Q: The target is 2-iminobutanoate/2-iminopropanoate deaminase from Gordonia: MSRVRLNGSAALHDGGFAYSATVAPGPLLFTAGISPLDADGVVEAPGDVVAQTRKCLQNLSVVLAEQGASMADIAKLTIYVAERLQVDLSVAWDAVVAEFGSEIPPAMMLGVTVLPYDEQVVEIEAIAAPGRG

The starting antibody Fv is: VH: DVQLQESGPSLVKPSQTLSLTCSVTGDSITSEYWSWIRKFPGNRLEYMGYVNPRGYTYYNPSLKSRISITRDTSKNQYYLDLNSVTTEDTATYYCANYTRGYWGQGTLVTVSA VL: DIVLTQSPATLSVTPGNSVSLSCRASQSIKAALHWYQQKSHESPRLLIKYAFRLESGIPSRFRGRGRGTRFRLSINSVETEDFGMYFCQQGRDVLPTFGGGTKLEIK

Here is the predicted structure of the unmutated complex.
Amino acid sequence: MSRVRLNGSAALHDGGFAYSATVAPGPLLFTAGISPLDADGVVEAPGDVVAQTRKCLQNLSVVLAEQGASMADIAKLTIYVAERLQVDLSVAWDAVVAEFGSEIPPAMMLGVTVLPYDEQVVEIEAIAAPGRG
Amino acid sequence: DVQLQESGPSLVKPSQTLSLTCSVTGDSITSEYWSWIRKFPGNRLEYMGYVNPRGYTYYNPSLKSRISITRDTSKNQYYLDLNSVTTEDTATYYCANYTRGYWGQGTLVTVSA
Amino acid sequence: DIVLTQSPATLSVTPGNSVSLSCRASQSIKAALHWYQQKSHESPRLLIKYAFRLESGIPSRFRGRGRGTRFRLSINSVETEDFGMYFCQQGRDVLPTFGGGTKLEIK
Repeated sequence: MSRVRLNGSAALHDGGFAYSATVAPGPLLFTAGISPLDADGVVEAPGDVVAQTRKCLQNLSVVLAEQGASMADIAKLTIYVAERLQVDLSVAWDAVVAEFGSEIPPAMMLGVTVLPYDEQVVEIEAIAAPGRG
Repeated sequence: DVQLQESGPSLVKPSQTLSLTCSVTGDSITSEYWSWIRKFPGNRLEYMGYVNPRGYTYYNPSLKSRISITRDTSKNQYYLDLNSVTTEDTATYYCANYTRGYWGQGTLVTVSA
Repeated sequence: DIVLTQSPATLSVTPGNSVSLSCRASQSIKAALHWYQQKSHESPRLLIKYAFRLESGIPSRFRGRGRGTRFRLSINSVETEDFGMYFCQQGRDVLPTFGGGTKLEIK
């Protein structure tokens, strides 16, 4: 079974994501900030939060798989969006819901001023717990 | 309440540009994502593209050489241009809100000589 | 591209009876499946997002379920206002794709 147990809250409003994750003993996998780069290192879909969030999640899946992990092993997810409107956060969140369904790990989404690549508007990092507990 | 209304010609000749307007009321086009979708005879739906709050666009790859989505924020309108149409572009065209699932009534555009 | 196949193409039902509509994806879309209703001469209406989340104002007789590649929309005790076309749409990819539709008609 997974080392990651997702927990809701009995007291708080159901936000559609786990409020916490408990991880059984074992190694942790920390990723870098995952950018929406294509195979040539170019930012995909310049300025497009919808497409870039999906690309970041896709790239994250590759990074995890190279270390024997999957998206189901994620214990903590952080999404950075370089935009100013709540609707841009909402469309980024839609991509997260599309990826995880009802099994969304603890997640934090932040609006930020700027990200490192030209026309980059999304970046994602994760902490995962691969293996069995 | 958000309302969307398509307008434009109902008949377009092959090789011309199909141009449609979506008028939006009850919301600002600069604070949401706005789409174009079409329904062919036989009920097949095809997503065409969207424009985001900053004016960036996403286009269906099958259309990207022919499609343009633009907007006029002072009129609260956004537009579809589809170049070099053929009879296969005959469809009912809808404007829609990307995130909330509000669609206009649709406008039938027939492409014929 | 993700292909959605809806069945049956047409479903005839007497008001008061219950029905179930099917949508199958060519690959897993997890829960990223949405359902629309379009009545004759009306705009499409979003009923359900993410397989099971009822949109505001949609009657509780509508229910969605499924995950992965197989999804169903159920309507308990069909009312006369429910007749029309039903489409599924995937939201897994940036490019949404739609099923071919199921026509729900009076028996």

A: Every structure and binding outcome here is predicted by computation rather than measured.

Q: Numbering sequentially along the heavy chain (HC) and light chain (LC), would the antibody bind better or worse after HC R54→H and LC D93→E?

A: Neither, it is predicted to be similar. HC R54 forms a salt bridge with target E83. Histidine trades this for hydrogen bonds to target E83, R84 and D88 and contact with L85, perhaps an even exchange. Either acid at LC 93 only grazes target R54. The starting design remains the template, the best so far and the base for further mutations.

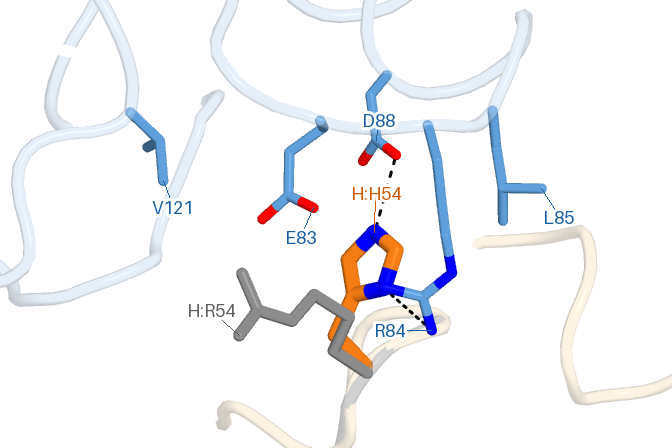
HC R54→H, with the old side chain gray, the new one orange, and target E83, R84, L85, D88 and V121 blue. Here and below, any dashes link polar atoms that lie close in one sampled model; the discussion ignores those that don't recur across predictions.

Q: Characterise the binding outcome of HC S31→R, HC G101→P and LC A32→G.

A: Improved binding is predicted, and this becomes the template. The contacts do not explain why. HC 31 stays at the fringe of target L85 and V87, HC 101 has no consistent contact before or after, and LC G32 loses most of alanine's contact with target A98. Proline may stiffen CDR-H3, but no mutation can take the credit alone.

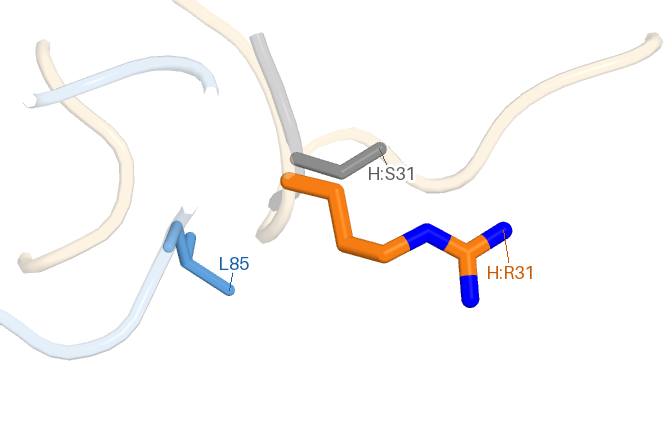
HC S31→R beside target L85.

Q: Characterise the effect of HC Y98→K, LC I29→E and LC Y50→R on binding.

A: Strongly unfavourable: predicted binding suffers badly, so the template stays. HC Y98 rests against target V50, while LC Y50 hydrogen-bonds to target D94 and covers V97 and A98. Their replacements hardly reach the surface, suggesting that flexible, charged chains are poor substitutes for rings on these largely nonpolar patches. LC 29 loses its faint touch on target A98. Elsewhere, HC Y33 leaves target V50, and LC K30 loses its salt bridge to target E99.

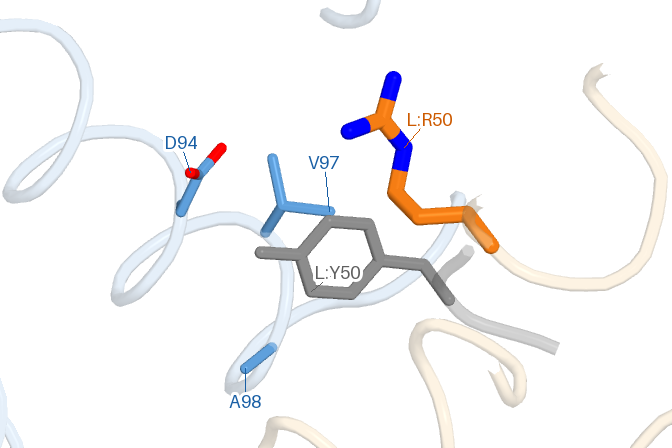
LC Y50→R with target D94, V97 and A98.

Q: Would binding be better or worse after HC R54→T?

A: Neither, it is expected to be similar, and the template is kept. The template's arginine forms salt bridges with target E83 and D88, whereas threonine merely brushes E83. Those bridges seem to add little, perhaps because pairing charges only just repays the cost of taking them out of water.

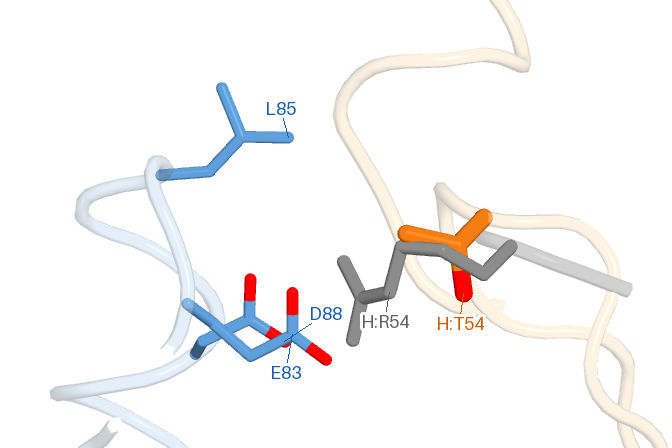
HC R54→T with target E83, L85 and D88.

Q: What is the binding outcome of LC A31→Y and LC R53→N?

A: Severely impaired binding is predicted, so neither is kept. In the template, LC A31 makes a backbone-to-backbone hydrogen bond with target A98, and LC R53 bonds to the backbone of target G101. Afterwards, LC Y31 lies against target P46, G47 and E119, LC N53 bonds to target D48, and LC R67 loses its bond to the target E99 backbone. The antibody has shifted, possibly because tyrosine cannot fit where alanine sits.

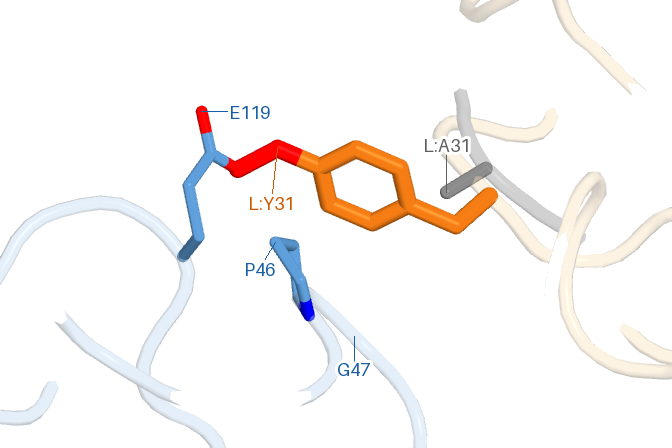
LC A31→Y with target P46, G47 and E119, the old binder laid onto the new pose.

Q: What effect do HC N52→T, HC R54→G and LC Y50→H have on binding?

A: An unfavourable one: computed binding suffers, and the template stands. HC 52 loses its hydrogen bond to the target G47 backbone, and HC 54 loses its salt bridges. LC H50 still covers target D94, V97 and A98, but bonds to the backbone of D94 instead of its side chain. A new salt bridge from LC K49 to target D94 apparently cannot compensate. Since HC 54 tolerates threonine, the other mutations or glycine's flexibility are likelier causes than the lost bridges.

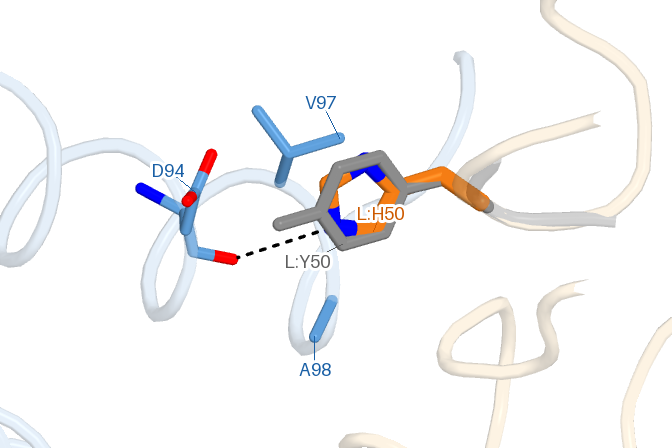
LC Y50→H with target D94, V97 and A98.

Q: Would the antibody bind better or worse after HC Y50→T, HC P53→S and LC G32→K?

A: Far worse, by prediction, so all are discarded. In the template, HC Y50 hydrogen-bonds to target D48 and leans on V50, HC P53 meets target L85, and LC G32 just reaches target A98. This design cannot be placed reliably, so its contacts are unknown. Losing the ring or crowding in a lysine could each plausibly do harm.

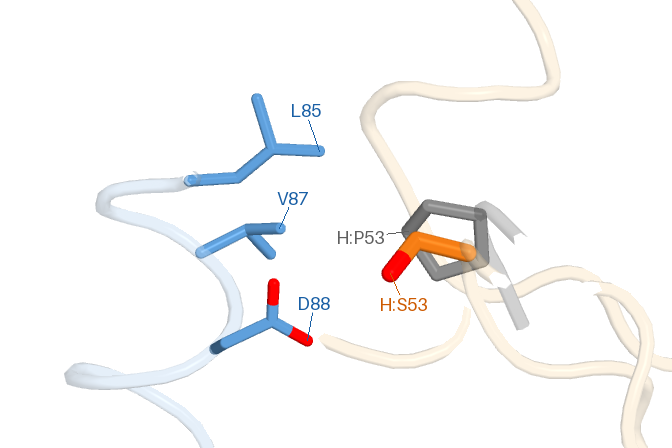
HC P53→S with target L85, V87 and D88, the variant laid onto the template's pose.

Q: Characterise the binding outcome of HC P53→V and LC D93→Y.

A: Essentially unchanged binding is predicted, and the template stays. Valine sits against target L85 as proline does, suggesting that another small nonpolar side chain can serve there. Tyrosine at LC 93, like aspartate, scarcely meets target R54.

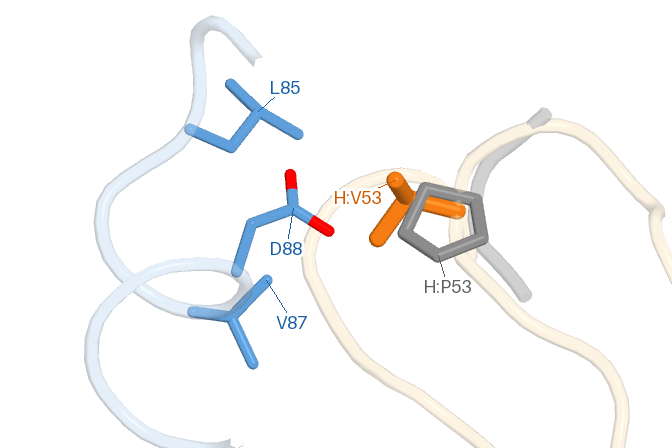
HC P53→V with target L85, V87 and D88.

Q: Characterise the effect of HC Y33→F on binding.

A: Unfavourable: modelled binding suffers, so tyrosine stays. Both rings nestle among target V50, V87, D88 and V91, but phenylalanine lacks the hydroxyl that hydrogen-bonds to D88. As only that hydroxyl is removed, the bond probably matters, giving a polar partner to an acid beside a hydrophobic patch.

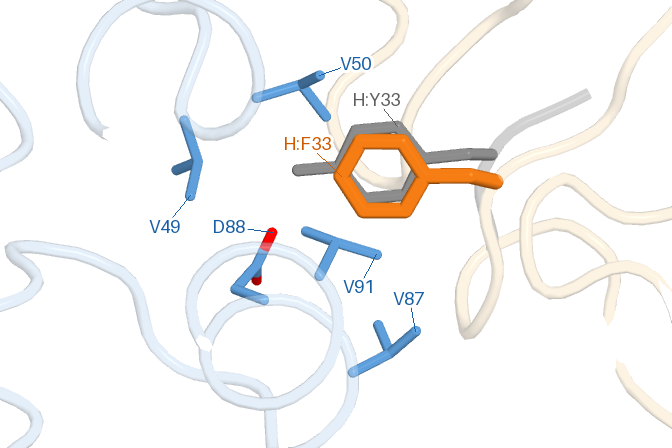
HC Y33→F with target V49, V50, V87, D88 and V91.

Q: Would binding be better or worse after LC G91→S?

A: Better, according to the prediction, and serine joins the template. Both residues hydrogen-bond to target R54 through their backbone, so the direct contact is the same. Nearby, LC A31 now settles against target A98. Serine is less flexible than glycine and may help indirectly by steadying CDR-L3.

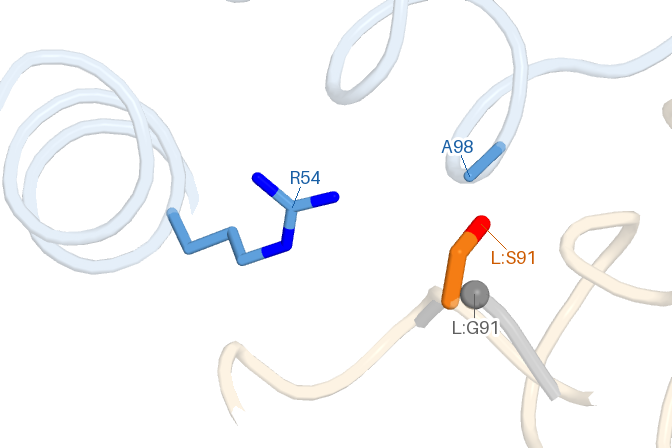
LC G91→S with target R54 and A98.

Q: What is the binding outcome of HC E32→Q?

A: Predicted binding is about the same, so the mutation is not carried forward. Either side chain only skims target V87, and the charge seems to matter little there. HC Y56 loses contact with target G47 at no evident cost.

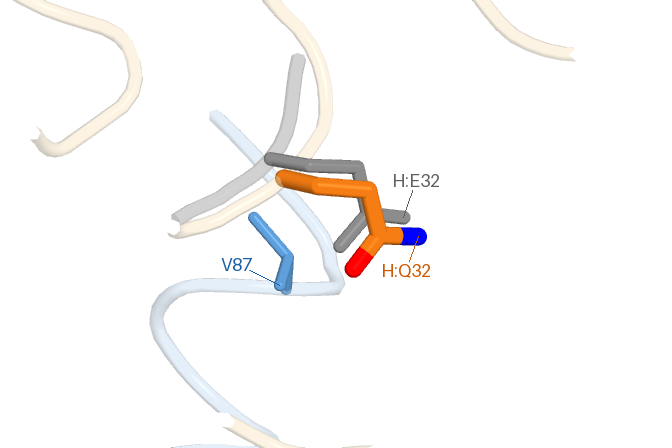
HC E32→Q beside target V87.

Q: How does LC I29→L affect binding?

A: Unfavourably: binding is expected to weaken, and the template keeps isoleucine. Both residues have only marginal contact with target A98, but others move. LC A31, Y50 and F52 lose their packing against target A98, D94 and G101, respectively. Meanwhile, HC N52 gains a bond to the target G47 backbone, HC Y58 meets target A51, and LC V94 meets target V50. Leucine's different branching may reshape CDR-L1 and tilt the antibody.

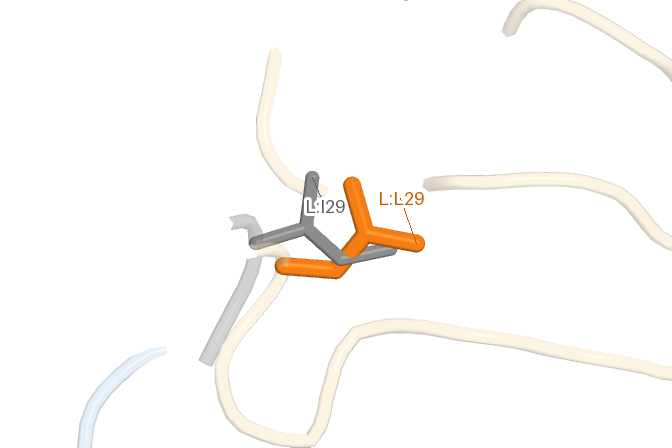
LC I29→L, with no target residue near enough to draw.

Q: Would the antibody bind better or worse after HC Y58→M and LC Y50→G?

A: Worse, the prediction says, so neither is adopted. HC 58 has little contact with target D48 either way. Glycine at LC 50 gives up the hydrogen bond to target D94 and the packing across D94, V97 and A98, leaving a glancing touch on V97. That is the likelier cause, and it appears to outweigh new contact between HC T99 and target V91 and a salt bridge from LC K49 to target D94.

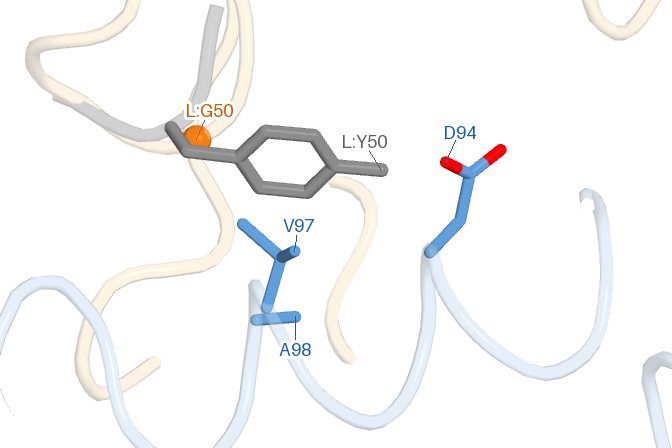
LC Y50→G with target D94, V97 and A98.

Q: Characterise the binding outcome of LC F52→D and LC R92→Y.

A: Improved binding is predicted, making this the template. LC Y92 keeps arginine's backbone bond to target R54, replaces its salt bridge to target E99 with a hydrogen bond, and lies against target A98, where LC A31 no longer packs. LC D52 gives up phenylalanine's contact with target G101 and S102. Tyrosine's mix of ring and hydroxyl plausibly suits the neighbouring alanine and glutamate, though neither mutation is tested alone.

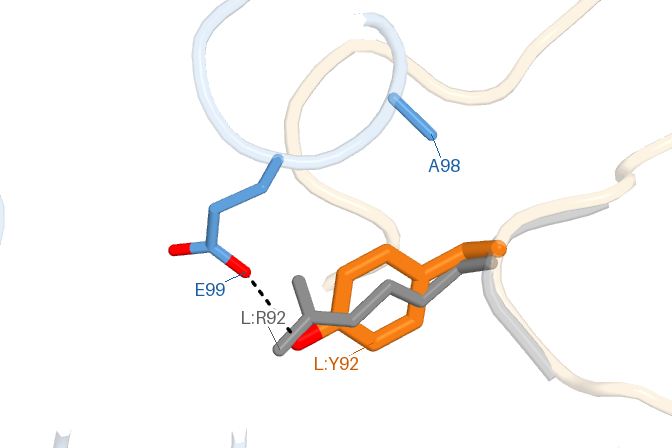
LC R92→Y with target A98 and E99.

Q: Which design is best overall?

A: This latest template, predicted to bind far better than the start, with a confidently modelled interface. It carries HC S31→R and G101→P, plus LC A32→G, F52→D, G91→S and R92→Y.

Its sequence is: VH: DVQLQESGPSLVKPSQTLSLTCSVTGDSITREYWSWIRKFPGNRLEYMGYVNPRGYTYYNPSLKSRISITRDTSKNQYYLDLNSVTTEDTATYYCANYTRPYWGQGTLVTVSA VL: DIVLTQSPATLSVTPGNSVSLSCRASQSIKAGLHWYQQKSHESPRLLIKYADRLESGIPSRFRGRGRGTRFRLSINSVETEDFGMYFCQQSYDVLPTFGGGTKLEIK

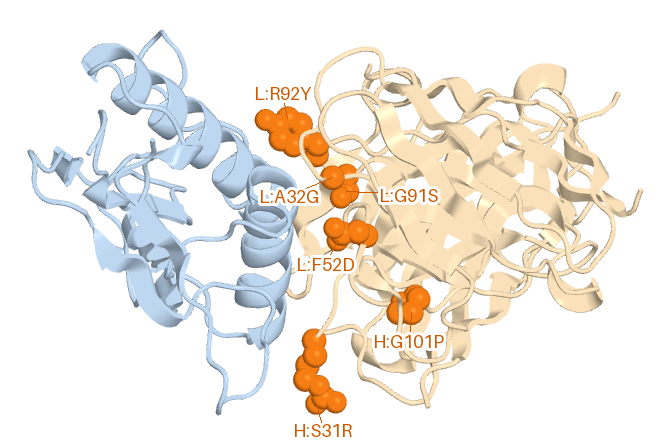
The whole final complex, with the target pale blue, the binder pale orange, and side chains that differ from the start as orange spheres.

Q: What does this target want from a binder?

A: The predictions favour tyrosines that cover small nonpolar residues while hydrogen-bonding to a nearby acid. HC Y33 does this at target V50, V87, V91 and D88, HC Y50 at target V50 and D48, LC Y50 at target V97, A98 and D94, and LC Y92 at target A98 and E99. Only at HC Y33 is the hydroxyl's contribution isolated.

Around these, the favoured design sets HC Y98 against target V50 and V91, a small nonpolar HC 53 against target L85, and LC K30 opposite target E99. LC 91 and 92 hold target R54 through their backbones, with serine preferred to glycine at LC 91. HC 32, HC 54 and LC 93 appear more tolerant.

The predictions argue against removing the HC Y33 hydroxyl or swapping LC I29 for leucine, mild as both look. Less certainly, because the mutations come in groups, they discourage replacing HC Y50, HC Y98 or LC Y50, or adding bulk at LC 31 and 32.